The starting design is a nanobody that sits against a lysine-rich patch of strands and loops on its target, a hypervirulence-associated TUDOR domain-containing protein. All structures and outcomes here are computed, and none has been tested by experiment.

Target sequence: MTDGEKSLKKGDKVTWRSHGEDVHGTVQQKITKRTEAAGRTVAASPDDPQYRVKSDKSGRDAVHKPGALRHD

Starting nanobody: QVQLQESGGGLVQAGGSLRLSCAASGSTDDIWGMGWYRQAPGKEREQVAGIAWDGTTNYADSVKGRFTISRDNDTVYLQMNSLKPEDTAVYYCAAGDDSDISEESDVDYWGQGTQVTVSS

Structure prediction before any mutation:
Amino acid sequence: MTDGEKSLKKGDKVTWRSHGEDVHGTVQQKITKRTEAAGRTVAASPDDPQYRVKSDKSGRDAVHKPGALRHD
Amino acid sequence: QVQLQESGGGLVQAGGSLRLSCAASGSTDDIWGMGWYRQAPGKEREQVAGIAWDGTTNYADSVKGRFTISRDNDTVYLQMNSLKPEDTAVYYCAAGDDSDISEESDVDYWGQGTQVTVSS
Repeated sequence: MTDGEKSLKKGDKVTWRSHGEDVHGTVQQKITKRTEAAGRTVAASPDDPQYRVKSDKSGRDAVHKPGALRHD
Repeated sequence: QVQLQESGGGLVQAGGSLRLSCAASGSTDDIWGMGWYRQAPGKEREQVAGIAWDGTTNYADSVKGRFTISRDNDTVYLQMNSLKPEDTAVYYCAAGDDSDISEESDVDYWGQGTQVTVSS
């Protein structure tokens, strides 16, 4: 059982890497289409969703594929 | 396997208010966005308002400042103030897997619709 194999749910607590550090946060939105978010083009699709997450400490948003997010 | 049940439609005078409700049931864990669409006779169905699980909202330009969408768990509400005859339509609750269902093609589930009629 590895991170990224489980479905992400609304409000899940997760951890991801940013600038060489672990960042802890919360899953906020599911993105299933190409869109502009977090300062970049997010190339999501219904079969390849990405998730907007929010840092618990900084409140900054990021968008990641499920494989980059570890369940806490 | 999501069911959407609208309520609150009816007849109201121009300038009046109505509040629509939509209760979602079934496999609601898969719903990340909810909202309202409307369709007037002879016109295409158009998005009115949307709300993501995290509370982020969006509105059609034609209703901004008059309509407010809100959510309480699996129920969404549309408070409609300062109603105009142009708001007359069947209002449909919509829900989807994407947090942003502002395009009809992103909607996965539809309610049966509730009629709103605004008399002049």

Numbering is sequential along each chain rather than by an antibody scheme. CDR1 lies by target Lys9 and Lys10, CDR2 reaches target Lys10, Gly11, Gln28 and Gln29, and an acidic CDR3 runs along target Gln29 to Lys33. Each mutant carries substitutions in the best nanobody so far, called the parent, and is compared with it.

Does Asp29→Tyr strengthen or weaken the complex with the target?

Prediction: weakens it. In CDR1, Asp29 only grazes target Lys9 and Lys10, and tyrosine keeps just the glancing contact with Lys10. The ring apparently gains no packing to repay the loss of a negative charge near the lysines.

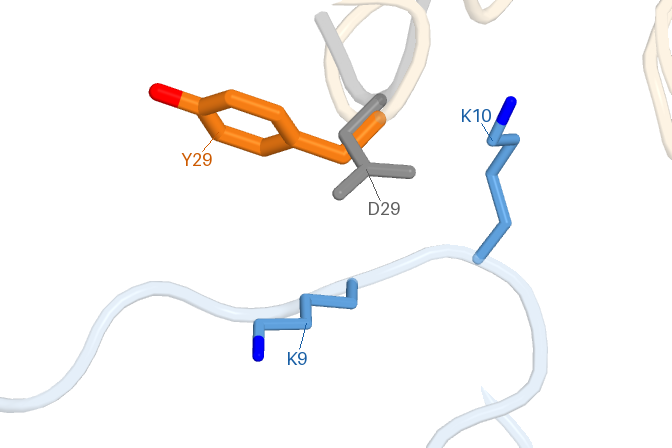
Asp29→Tyr beside target Lys9 and Lys10, with the old side chain gray, the new one orange and target residues blue. Throughout, dashed lines are the polar contacts of just the one model drawn; some don't hold up in repeat predictions, and the text doesn't count them.

Should Asp98→Gly be considered a gain-of-binding variant?

Prediction: no, it loses binding by a wide margin. This CDR3 aspartate hydrogen-bonds to the side chain and backbone of target Thr32 and forms a salt bridge with Lys33. Glycine has no side chain for these jobs and may also loosen the loop. No reliable pose emerges.

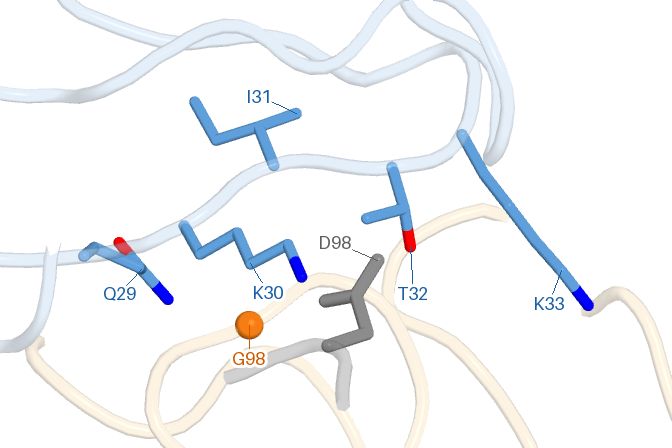
Asp98→Gly with target Gln29 through Lys33.

Does Trp32→Phe/Asp100→Asn improve complementarity at the interface?

Prediction: no, binding worsens sharply. Trp32 of CDR1 nestles against target Lys9, Lys10, Val27, Gln29, Lys30 and Tyr51, while Asp100 of CDR3 makes a backbone hydrogen bond with target Lys33. The mutant's placement is uncertain, and either the smaller ring or the lost charge could be responsible.

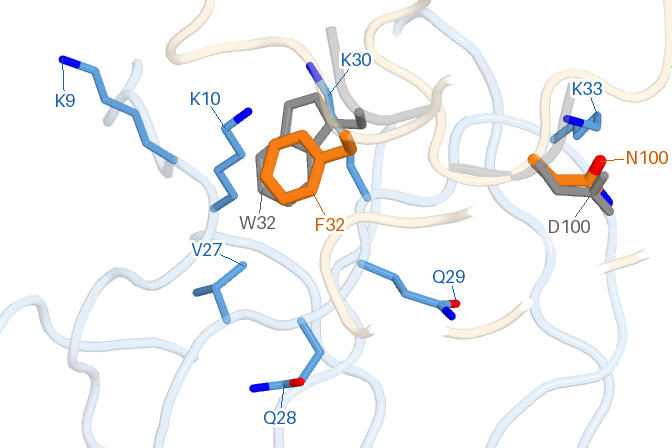
Trp32→Phe/Asp100→Asn with target Lys9, Lys10, Val27 through Lys30, and Lys33.

Does Ser99→Asn/Asp100→Gln strengthen or weaken the complex?

Prediction: weakens it greatly. Ser99 in CDR3 rests on target Gln29 and hydrogen-bonds to the backbone of Lys30 through both its backbone and its hydroxyl. The mutant finds no convincing pose. Asparagine may crowd this close pairing, but position 100 also loses its charge near target Lys33, so the effects cannot be separated.

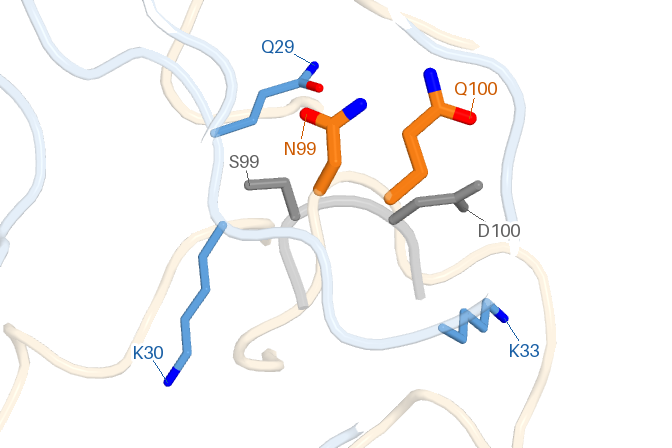
Ser99→Asn/Asp100→Gln with target Gln29, Lys30 and Lys33.

Is Ser99→Asp a gain-of-binding variant?

Prediction: no, it loses much of its binding. An acid might seem suited to a basic patch, yet the pose becomes unreliable. Serine's partner is the backbone of target Lys30, which suggests that a small hydrogen-bonding group matters more here than charge.

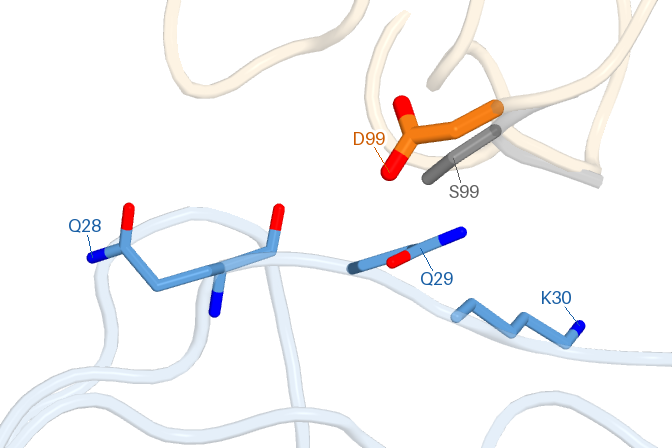
Ser99→Asp with target Gln28, Gln29 and Lys30.

Does Asp100→Glu/Asp106→Pro improve the fit to the target?

Prediction: no, binding is far worse. Both CDR3 aspartates engage target Lys33, Asp106 through packing and a salt bridge. Glutamate keeps its charge but reaches farther, while proline removes a charge and constrains the backbone. Either could explain why the mutant cannot be placed with confidence.

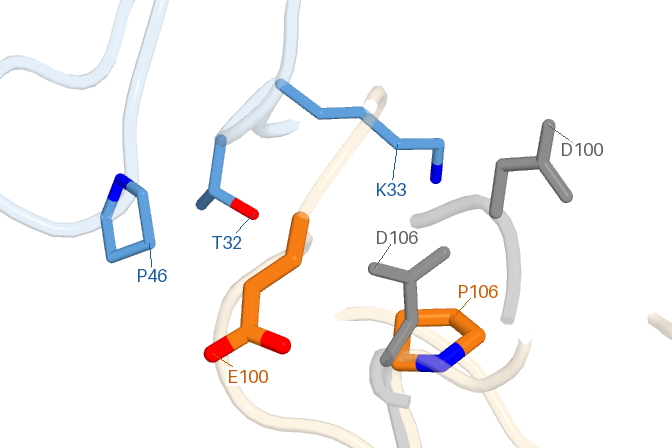
Asp100→Glu/Asp106→Pro laid onto the parent's pose, with target Thr32, Lys33 and Pro46.

Does Trp32→Tyr strengthen or weaken the complex?

Prediction: weakens it severely. With only this position changed, the pose is no longer dependable. Tyrosine, like phenylalanine, is aromatic but probably too small to cover the surface that tryptophan spans between target Lys9, Val27, Lys30 and Tyr51.

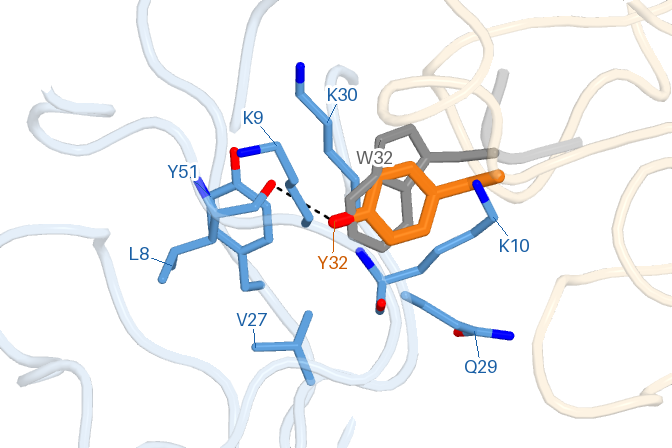
Trp32→Tyr with target Lys9, Lys10, Val27, Gln29, Lys30 and Tyr51.

Should Trp53→Arg count as a gain-of-binding variant?

Prediction: no, the loss of binding is large. Trp53 of CDR2 lies against target Lys10 and Gly11, where the absence of a glycine side chain lets a flat ring come close. Arginine yields no trustworthy pose, plausibly because it removes that ring and brings positive charge toward a lysine.

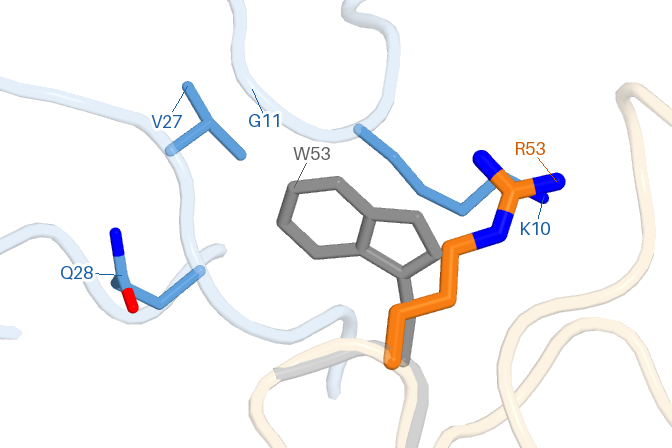
Trp53→Arg laid onto the parent's pose, with target Lys10, Gly11, Val27 and Gln28.

Does Asp29→Ile/Asp97→Asn improve complementarity at the interface?

Prediction: yes, binding improves. Ile29 packs against target Lys9, which aspartate only brushed, presumably using the lysine's hydrocarbon stem. In CDR3, Asn97 stays against target Lys30 and trades a salt bridge for a hydrogen bond. Elsewhere, nanobody Ala52 settles onto target Gln29, while nanobody Arg71 comes near the like charge of target Lys10. Neither substitution can take the credit alone, and the pair is carried forward as the new parent.

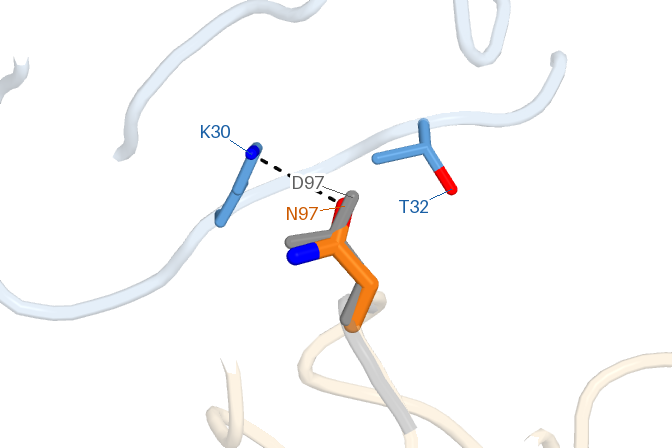
Asp97→Asn with target Lys30 and Thr32.

Does Asp54→Ser strengthen or weaken the complex?

Prediction: weakens it. Asp54 in CDR2 packs on target Gln28 and Gln29 and hydrogen-bonds to the latter. Serine keeps the hydrogen bond and the Gln28 contact but no longer packs on Gln29, so it may simply be too short.

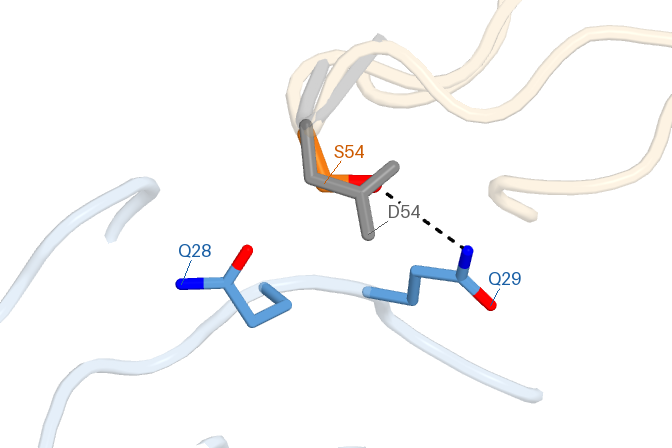
Asp54→Ser with target Gln28 and Gln29.

Is Ala52→Gly a gain-of-binding variant?

Prediction: no, binding falls steeply. Without its methyl group, this CDR2 position has no lasting contact with target Gln29. Nanobody Trp53 also loses its contact with target Gly11, and nanobody Thr56 its hydrogen bond to Gln29. The alanine seems to help hold the surrounding loop in place.

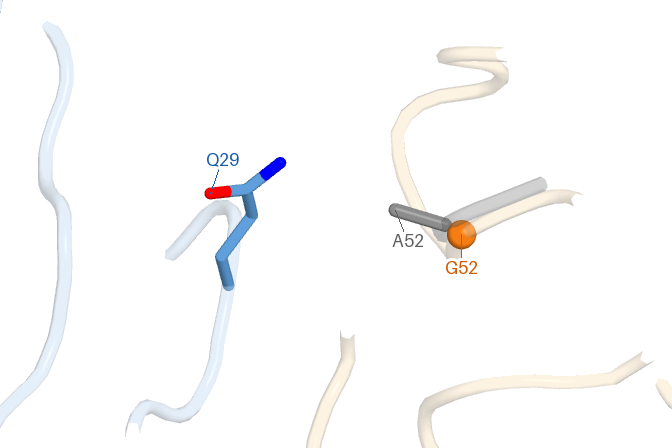
Ala52→Gly with target Gln29.

Does Thr28→Gln improve the fit to the target?

Prediction: no, binding worsens considerably. Thr28 of CDR1 hydrogen-bonds to target Lys10 through its backbone, which glutamine could also do, yet the mutant has no credible pose. The contacts do not explain this result.

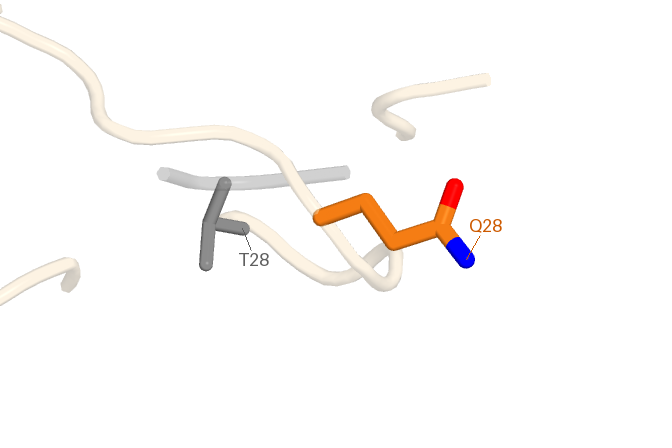
Thr28→Gln laid onto the parent's pose, with no target residue close enough to be drawn.

Does Ile29→Asp/Asp100→Ala strengthen or weaken the complex?

Prediction: weakens it greatly. Restoring Asp29 gives up the packing on target Lys9 for a faint touch on Lys10. In this parent, Asp100 adds packing and a salt bridge to its backbone bond with target Lys33, and alanine holds none of these steadily. Nanobody Arg71 moves away from target Lys10, but that relief seems too small to offset the losses in both loops, whose shares are unknown.

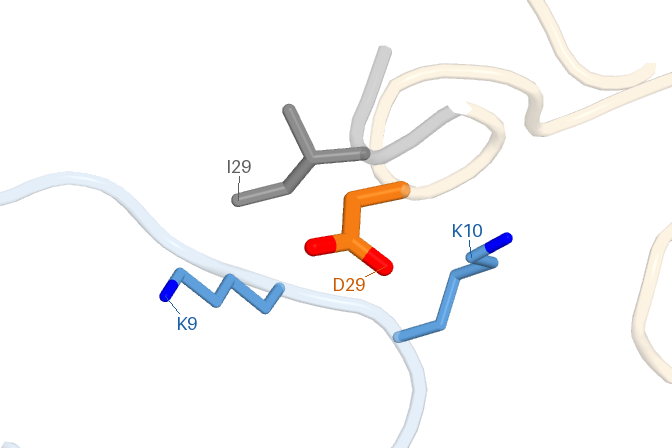
Ile29→Asp with target Lys9 and Lys10.

Should Asp54→Glu be considered a gain-of-binding variant?

Prediction: yes, it gains binding. Like aspartate, glutamate packs on target Gln28 and Gln29 and hydrogen-bonds to Gln29, while nanobody Thr56 loses its own bond to that residue. These contacts do not account for the gain, though the extra methylene may allow a more comfortable reach. Glu54 joins Ile29 and Asn97 in the parent.

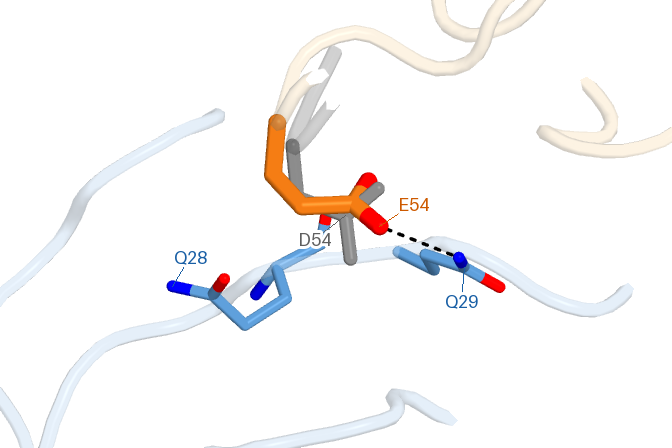
Asp54→Glu with target Gln28 and Gln29.

Does Glu54→Leu/Asp106→Ser improve complementarity at the interface?

Prediction: no, binding is much worse. Leucine still touches target Gln28 but loses both packing and the hydrogen bond at Gln29. Ser106 offers target Lys33 only a hydrogen bond in place of packing and a salt bridge. Both losses may contribute.

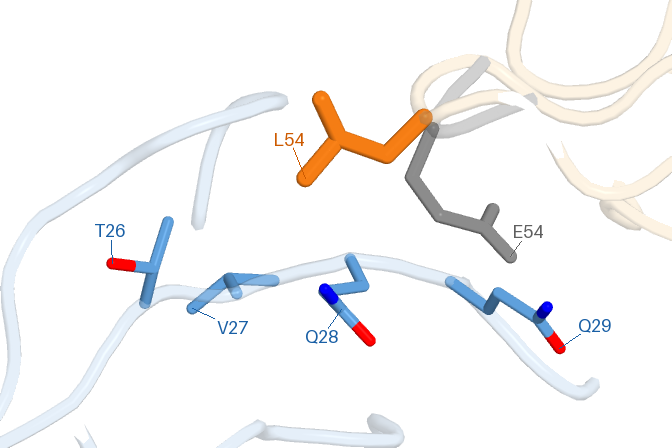
Glu54→Leu with target Thr26 through Gln29.

Does Trp32→Tyr/Thr56→Val strengthen or weaken the complex?

Prediction: weakens it sharply, leaving the pose in doubt. Thr56 in CDR2 now only skims target Gln29, whereas Trp32 keeps its broad packing. Tyr32 alone was highly damaging in an earlier parent, so it is the likelier cause, and the effect of valine remains unknown.

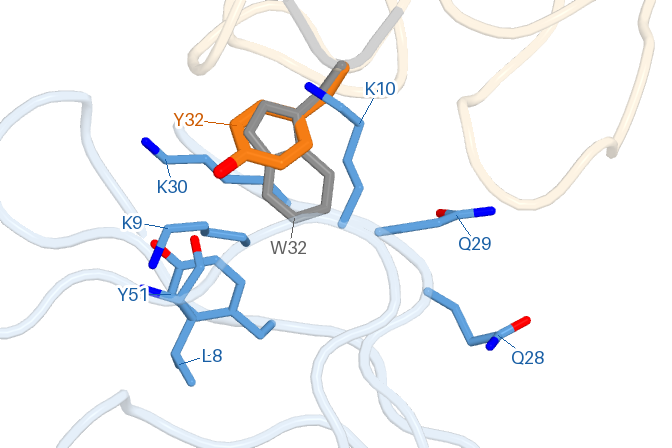
Trp32→Tyr laid onto the parent's pose, with target Lys9, Lys10, Gln29, Lys30 and Tyr51.

The best design overall is Asp29→Ile/Asp54→Glu/Asp97→Asn. It is predicted to bind far better than the starting nanobody, and its interface is modelled with confidence.

Final nanobody: QVQLQESGGGLVQAGGSLRLSCAASGSTIDIWGMGWYRQAPGKEREQVAGIAWEGTTNYADSVKGRFTISRDNDTVYLQMNSLKPEDTAVYYCAAGNDSDISEESDVDYWGQGTQVTVSS

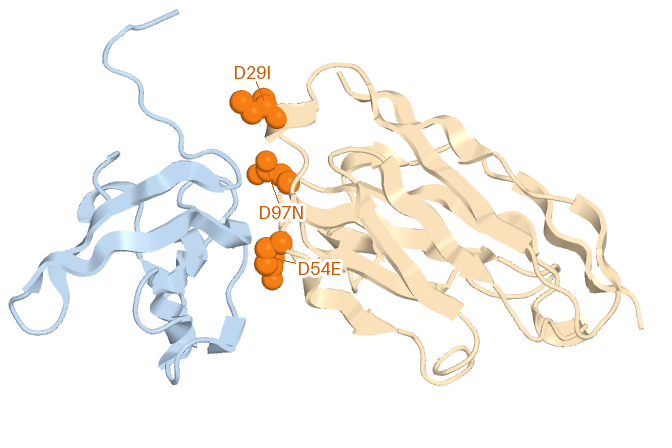
The whole final complex, with the target pale blue, the nanobody pale orange and the side chains that differ from the start as orange spheres.

For this target, the predictions favor tryptophan at nanobody position 32, spread between target Lys9, Val27, Lys30 and Tyr51, and another at 53, over target Lys10 and Gly11. Around target Gln29 they favor alanine at 52 and, at 54, a polar side chain long enough to both pack and hydrogen-bond, with glutamate the best tried. CDR1 does best with Thr28 retained and Ile29 against target Lys9, the latter supported only in combination with Asn97 at target Lys30.

In CDR3, the predictions favor a small Ser99 against the target backbone and Asp98 at target Thr32. They also favor keeping Asp100 and Asp106 by target Lys33, although these were changed only alongside other positions. They argue against smaller rings at 32, tyrosine at 29, arginine at 53, glycine at 52 or 98, and larger side chains at 99. Even on this basic surface, an acid appears useful only where its shape fits.